# Designing a minibinder against an archaeal HEPN domain protein

The target is a HEPN domain-containing protein from Archaea, and the sequence used here may be a single domain of it.

Target sequence: MIDIMDWSECEIKFIKRVEIDPSRIQFLVRASELRIKNLAEKKTTKENVSFVIEGFYEAIKELLSALLLKNGLRSKNHQCLISFFYKTYPKYEKEAYLIGRMSYLRNRLNYYGDLIEFEFYEKNKEEFNNIINLLKKLISN

Starting design, a 63-residue minibinder: DYYLYLLLGDDNDDFQDKFFDAARNGDLEALQKLLEDYDDGYVSFVISMFYMYQSLRRYYKSQ

Folding the sequences together gives this model.
């Protein structure tokens, strides 16, 4: 079960207000684009799918960091990046929950070595790209 | 891709802050001090990222 962290807890414990740095915002966008380009260089297989999902999640995390920075915020906790997106854009609730699920699966991989199923990638691969494009659009507004 | 994770990934907040501070100020010497214990491949990668940030800064300065 995916539970998105409460924004009021995030704001108190993990959020810093910072000066907006447009160059850093675009640096993060460019970094995310580089990750996606690198992921596209190989076919996704059952053997590499956990790495592919981690790459998509890291790209999304970079874009969420850029989105927060556009709002003068930085977070020490990547769950608070998801919380900010969820609270700020309630019409994209489905996207927020998928990102949360990616975070959960990536954490299980890193902490327990739990491999991510190819079916999760196959089912959601178009939506990963839709989320990336959505976030880039929100950053550029 | 491993180098990009080292620069922007989890548990690198202090390193990232120092990287962006050096890049913002054009302070290559500070960056080289930050990198003195890293391998040559990573050093080269981070320097290229420093210059990418510098390029973006010039762009936004001209607007």
């Amino acid at each position: 079960m995916i539970d998105i962290m409460d924004w009021s807890e995030c704001e108190i414990k993990f959020i810093k207000r910072v000066e907006i740095d447009p160059s850093r915002i675009q640096f993060l966008v460019r970094a995310s684009e580089l990750r996606i380009k690198n992921l596209a260089e190989k076919k996704t297989t059952k053997e590499n799918v956990s790495f592919v999902i981690e790459g998509f999640y890291e790209a999304i995390k970079e874009l969420l960091s850029a989105l927060l920075l556009k709002n003068g915020l930085r977070s020490k906790n990547h769950q608070c990046l998801i919380s900010f997106f969820y609270k700020t854009y309630p019409k994209y609730e489905k996207e927020a929950y998928l990102i949360g699920r990616m975070s959960y699966l990536r954490n299980r991989l890193n902490y327990y070595g739990d491999l991510i199923e190819f079916e999760f990638y196959e089912k959601n691969k178009e939506e990963f790209n839709n989320i990336i494009n959505l976030l880039k659009k929100l950053i550029s507004n | 891709d491993y180098y990009l994770y080292l620069l922007l990934g989890d548990d690198n907040d202090d390193f990232q802050d120092k990287f962006f501070d050096a890049a913002r100020n054009g302070d290559l010497e500070a960056l080289q001090k930050l990198l003195e214990d890293y391998d040559d491949g990573y050093v080269s990668f981070v320097i290229s990222m420093f210059y990418m940030y510098q390029s973006l800064r010039r762009y936004y300065k001209s607007q």

The site is mostly helical. It follows the target from loop residue D21 along the helical stretch P22 to R35, takes in E58, K61 and E62, and is bordered by K16 and R74 to H78. The binder approaches with helices 1, 2 and 4.

Every structure, and every gain, loss or tie described here, is computed rather than measured. Mutations are always in the binder, and each design is built on and compared with the reference, the best design up to that point.

## 1. F19I

F19, in binder helix 2, packs against target F27. If F19I is tested, it should come out far behind the reference, here the starting design. No reliable bound structure emerges. Isoleucine is still hydrophobic, but probably lacks the reach and flat face needed to meet the target's ring.

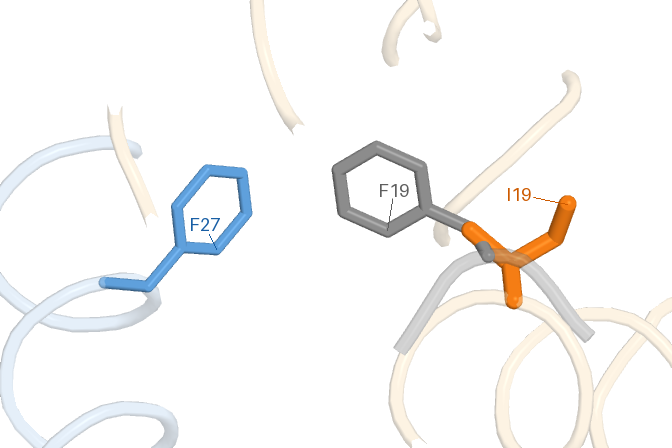
F19I beside target F27, with the old side chain in gray, the new one in orange and target residues in blue. The close-ups each come from a single predicted structure, whose polar contacts are dashed; only those that persist from model to model count as bonds in the text.

## 2. L8K/R24Y/Y60T

Binder L8 lies against target F27, L28 and E62. Binder R24 pairs with target D21 but sits near the target's own R24, and Y60 rests on target P22, S23 and Q26. With L8K/R24Y/Y60T in place, the target is predicted to be engaged much worse than by the reference. The binder cannot be placed with confidence. A charge on a hydrophobic patch, a lost salt bridge and reduced packing are all possible causes.

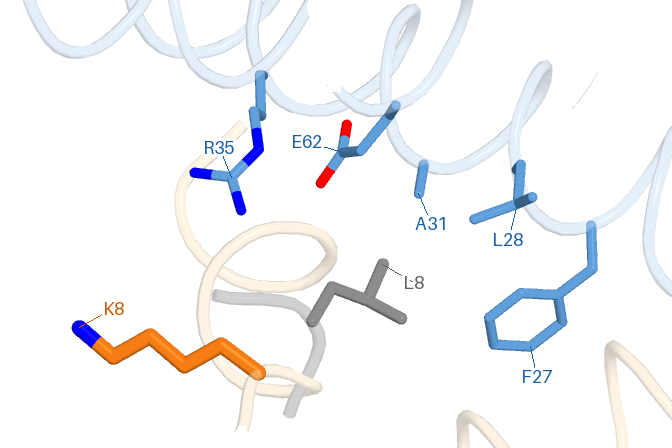
L8K overlaid on the reference pose, with target F27, L28, A31, R35 and E62.

## 3. Y60L

Consider Y60L alone, which replaces the helix 4 tyrosine lying over target P22, S23 and Q26. It is predicted to improve binding greatly and becomes the reference.

Leucine keeps all three partners, and binder Q16 and D17 gain a hydrogen bond and a salt bridge, respectively, to target R24. Binder L4 leaves target L34, while L56 and R57 lose their packing and backbone hydrogen bond with target S23. The smaller side chain may let the binder settle into a better position.

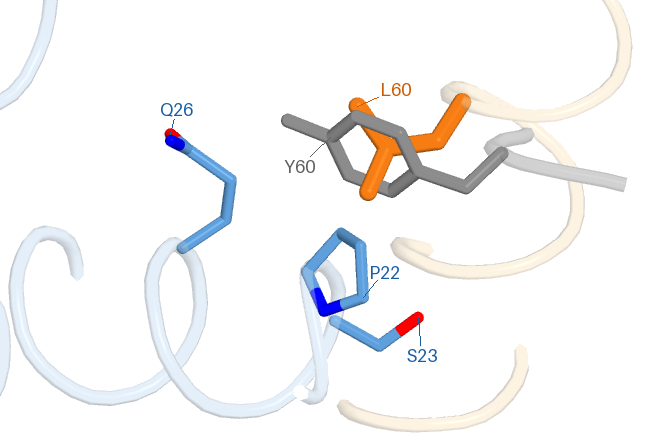
Y60L with target P22, S23 and Q26.

## 4. Y53L

Y53, in binder helix 4, hydrogen-bonds to target D21 and packs against D21, S23, R24 and F27. If Y53L is tested, it should fall well behind the reference. Leucine retains only S23 and F27, while binder F19 loses target F27 and M52 loses target R30. The tyrosine seems both to reach the polar residues and to keep its neighbors seated.

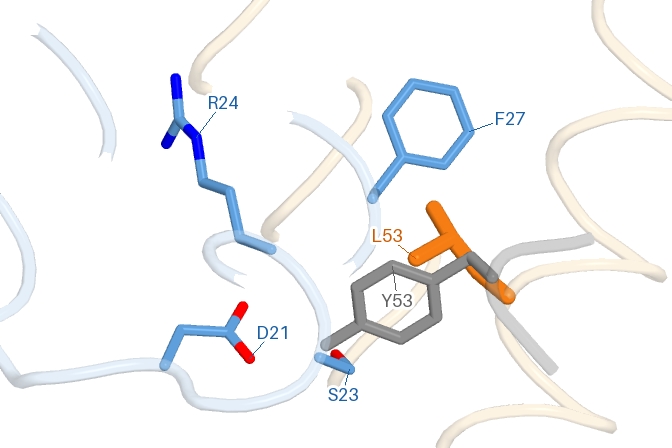
Y53L with target D21, S23, R24 and F27.

## 5. L56T

One helical turn along, binder L56 contacts target Q26 and F27. With L56T in place, the modelled engagement is much poorer than the reference's. Threonine touches only Q26, and a new salt bridge from binder D1 to target R35 does not compensate. The shorter, more polar side chain probably leaves F27 less well covered.

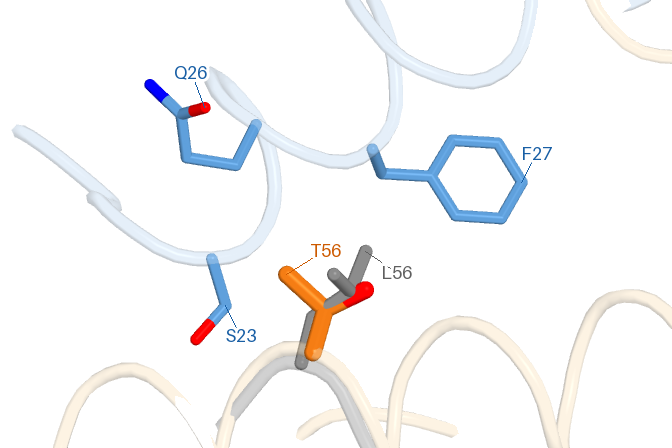
L56T with target S23, Q26 and F27.

## 6. F50Y/S55E/L56I

Consider F50Y/S55E/L56I, all in helix 4, where only L56 has steady target contacts, with Q26 and F27. The set is predicted to improve binding, and all three mutations are carried forward.

Isoleucine keeps both partners and adds target S23, while Y50 and E55 stay out of the interface. Better packing at 56 is a plausible cause, but the other two could help indirectly, and none is tested alone.

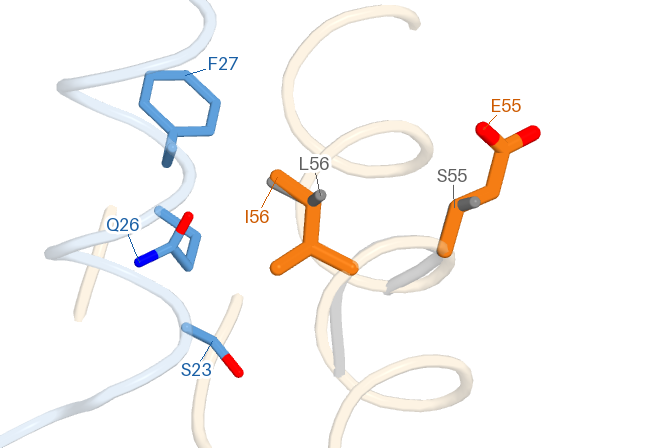
L56I and S55E with target S23, Q26 and F27.

## 7. Y5I/F20Y/Y53F

Binder Y5 lies against target E58, F20 against target R24 and F27, and Y53 spans target D21 to F27. If Y5I/F20Y/Y53F is tested, it should trail the reference by a wide margin. The prediction finds no dependable pose. Y53F removes the hydroxyl that presumably bonds to D21, and F20Y adds one near a hydrophobic contact, but neither can be separated from the other or from Y5I.

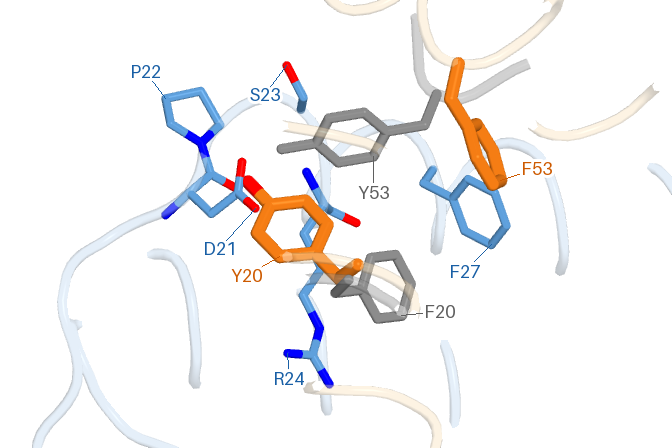
Y53F and F20Y overlaid on the reference pose, with target D21, P22, S23, R24 and F27.

## 8. E36S

E36, in binder helix 3, has no lasting contact with the target. With E36S in place, the target should be engaged about as well as by the reference, which is retained. Serine makes no steady contact either, as fits a position outside the interface.

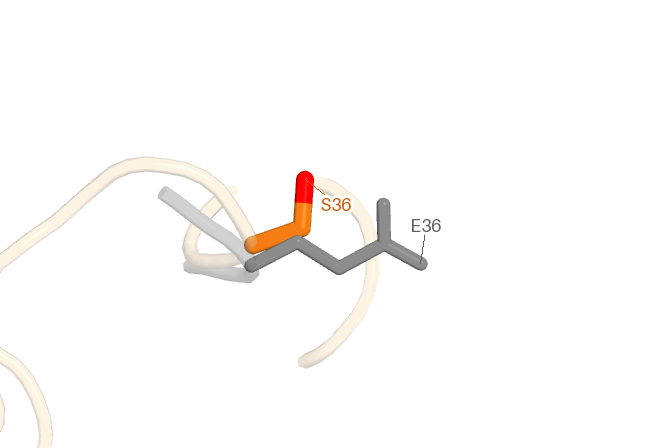
E36S, with no target residue close enough to be drawn.

## 9. D1E/L8F/F19H

Consider D1E/L8F/F19H. Binder D1 only grazes target N38, L8 packs against target F27, L28 and E62, and F19 also meets F27. The combination is predicted to weaken binding severely, and no trustworthy complex forms. Two of F27's partners change together, one becoming bulkier and the other more polar. They are likelier causes than D1E, though this design cannot apportion the loss.

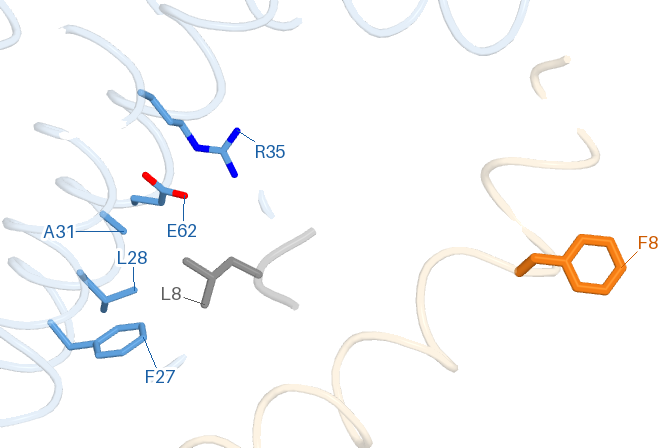
L8F overlaid on the reference pose, with target F27, L28, A31, R35 and E62.

## 10. F20W

F20, in binder helix 2, sits against target R24 and F27. If F20W is tested, it should land far behind the reference. The binding mode becomes uncertain. Tryptophan preserves aromatic character, so its larger ring system is the likely problem in a space that phenylalanine may already fill.

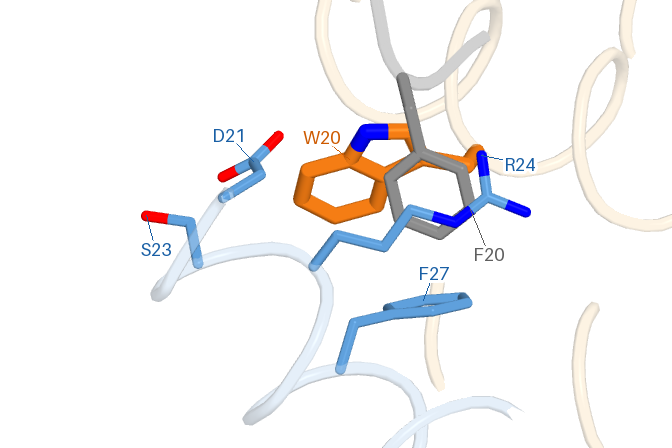
F20W with target D21, S23, R24 and F27.

## 11. D13E

D13, in binder helix 2, makes only glancing contact with target R74 and K76. With D13E in place, predicted engagement is far worse than the reference's.

The longer acid forms a salt bridge with target K16. Binder D10 loses both its salt bridge to target R106 and its unfavorable closeness to target E58, and Y53 stops packing against target D21. This suggests a shift in the pose, but the contacts do not fully explain so large a drop.

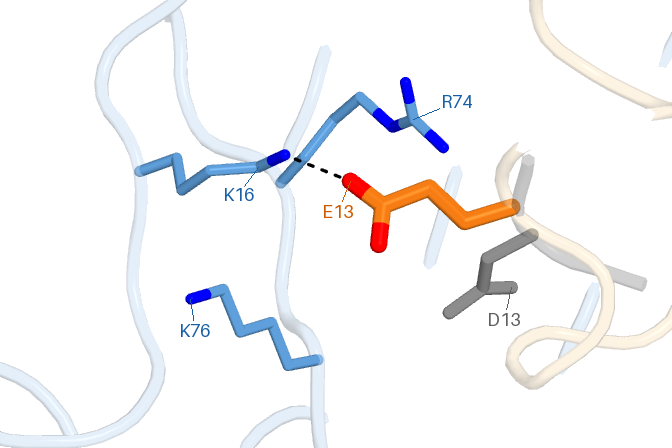
D13E with target K16, R74 and K76.

## 12. D1N

Consider D1N, at the binder's N-terminus, where the aspartate brushes target N38. It is expected to leave binding about the same, so the reference stands. Asparagine finds no steady partner, and the charge here appears to matter little.

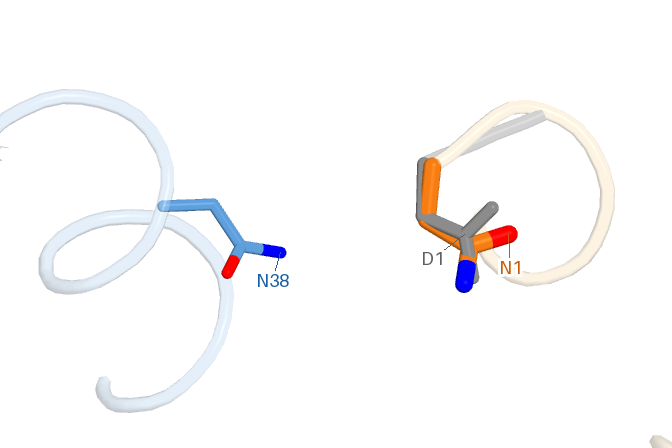
D1N with target N38.

## 13. Y53T

Binder Y53 provides a hydrogen bond to target D21 and packing that extends across S23, R24 and F27. If Y53T is tested, it should finish far behind the reference. No convincing pose is found. Threonine has a hydroxyl too, but probably holds it too near the backbone to reach D21, and it has no ring to pack with.

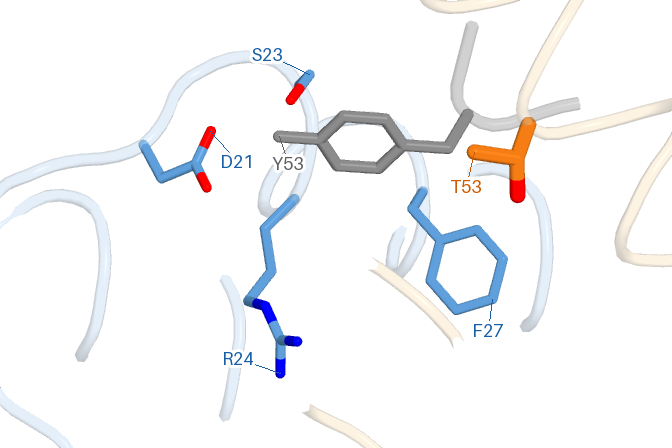
Y53T with target D21, S23, R24 and F27.

## 14. M52R

M52, in binder helix 4, packs against target F27 and R30. With M52R in place, the target is predicted to be held much less well than by the reference.

Arginine only skims target F27 and L34. Binder I56 picks up R30, but both F19 and Y53 lose F27. A positive charge between an aromatic ring and a target arginine probably disrupts the surrounding hydrophobic cluster.

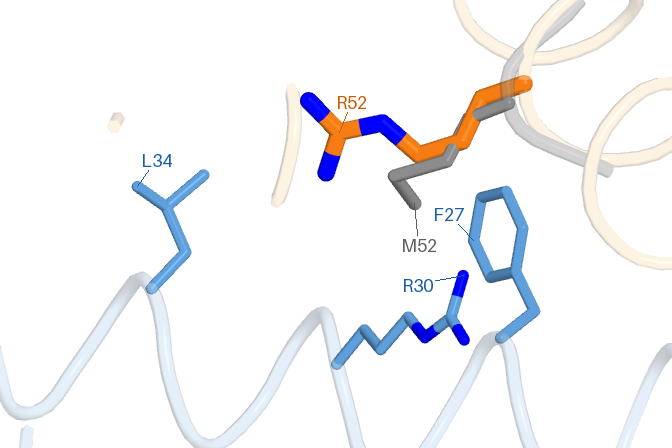
M52R with target F27, R30 and L34.

## 15. Y53R

Consider Y53R, which replaces the tyrosine that bonds to target D21 and lies against S23, R24 and F27. It is predicted to worsen binding sharply, leaving the binder without a well-defined position. Arginine could in principle pair with D21, but it would bring a like charge toward target R24 and is likely a poor substitute for the ring against F27.

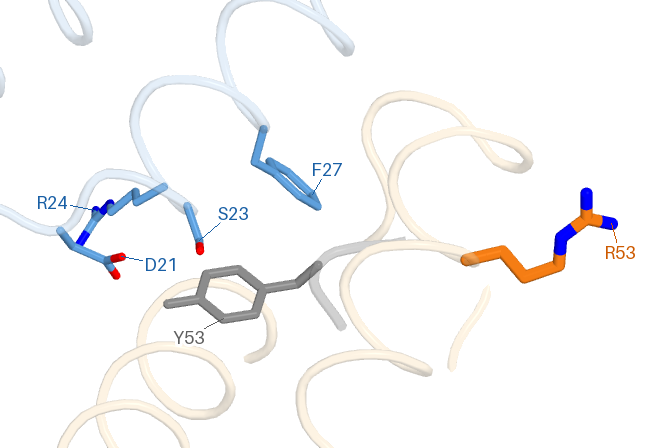
Y53R overlaid on the reference pose, with target D21, S23, R24 and F27.

## 16. Y53L

Y53L returns, now alongside F50Y/S55E/L56I, with the tyrosine still contacting target D21, S23, R24 and F27. If tested here, it should come out far behind the reference. This time there is no reliable pose at all. The changes in helix 4 do not appear to lessen the need for tyrosine's ring and hydrogen bond.

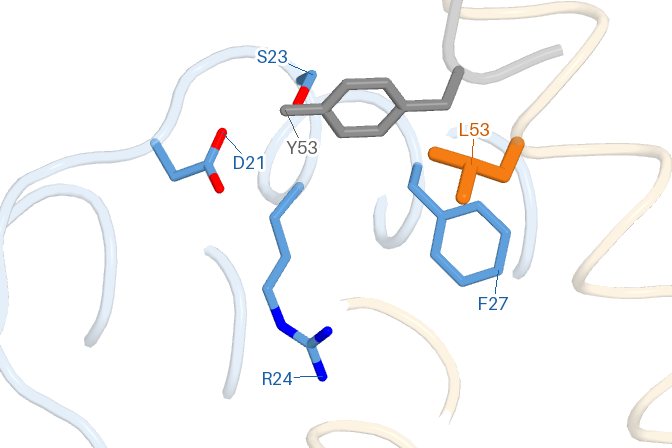
Y53L with target D21, S23, R24 and F27.

## 17. Y5T

Y5, in binder helix 1, packs against target E58. With Y5T in place, the target is predicted to be engaged better than by the reference, and this design takes over that role.

Threonine hydrogen-bonds to target R35, so a small polar residue seems to suit this charged edge. Binder D10 also loses its unfavorable closeness to target E58 and its salt bridge with R106. Both changes also accompany D13E, so they are unlikely to explain the gain by themselves.

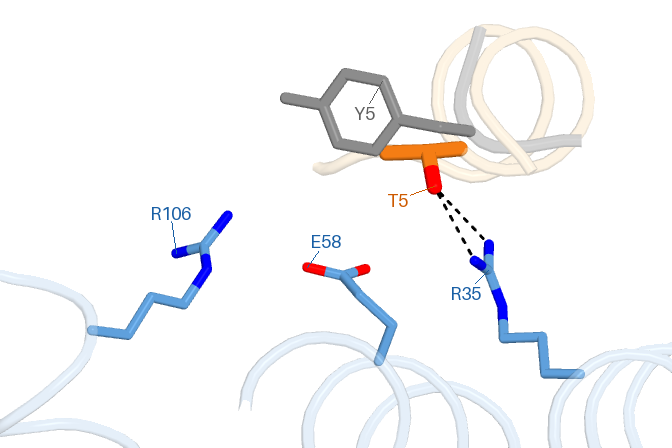
Y5T with target R35, E58 and R106.

## 18. D17E/R57S/L60Q

Consider D17E/R57S/L60Q. Binder D17 forms salt bridges with target K16, R24 and R74, R57 lightly touches target S23, and L60 covers target P22, S23 and Q26. The set is predicted to reduce binding greatly, and no pose can be trusted. Lengthening the acid may upset its charge network, and glutamine may pack less well than leucine, but the individual effects are unresolved.

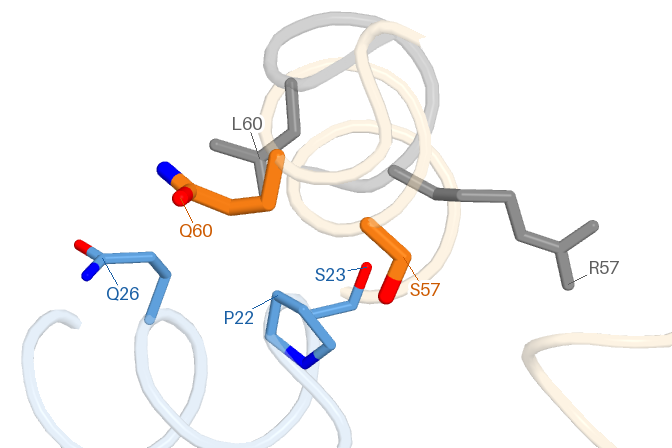
L60Q and R57S overlaid on the reference pose, with target P22, S23 and Q26.

## What the predictions favor

Design 17 is the best overall, carrying Y5T/F50Y/S55E/L56I/Y60L. It is predicted to bind far better than the starting design, and its interface is modelled with confidence.

Final sequence: DYYLTLLLGDDNDDFQDKFFDAARNGDLEALQKLLEDYDDGYVSFVISMYYMYQEIRRYLKSQ

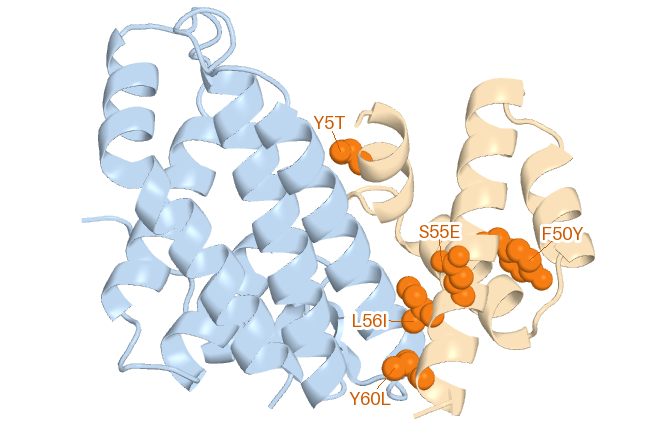
The final complex, with the target in pale blue, the binder in pale orange and side chains that differ from the start as orange spheres.

The predictions favor a hydrophobic cluster around target F27, built from binder L8, F19, F20, M49, M52, Y53 and I56. Fit matters as well as hydrophobicity: phenylalanine is preferred to isoleucine at 19 and to tryptophan at 20. Tyrosine at 53, which joins this cluster to target D21, outperforms every replacement tried. Position 56 suits leucine or isoleucine, and position 60 favors leucine over tyrosine against target P22, S23 and Q26.

Around that core, the final model uses polar partners. Binder T5 bonds to target R35, D10 to K61 and H78, D13 to R74, Q16 to R24, and D17 to K16, R24 and R74, while binder R24 pairs with target D21. Of these, single mutations support threonine at 5 and aspartate at 13. Positions 1 and 36 tolerate the polar swaps tried.

The models argue against a positive charge at 52 or 53, a small polar residue at 53 or 56, and counting on a new peripheral salt bridge to make up for lost packing on target F27.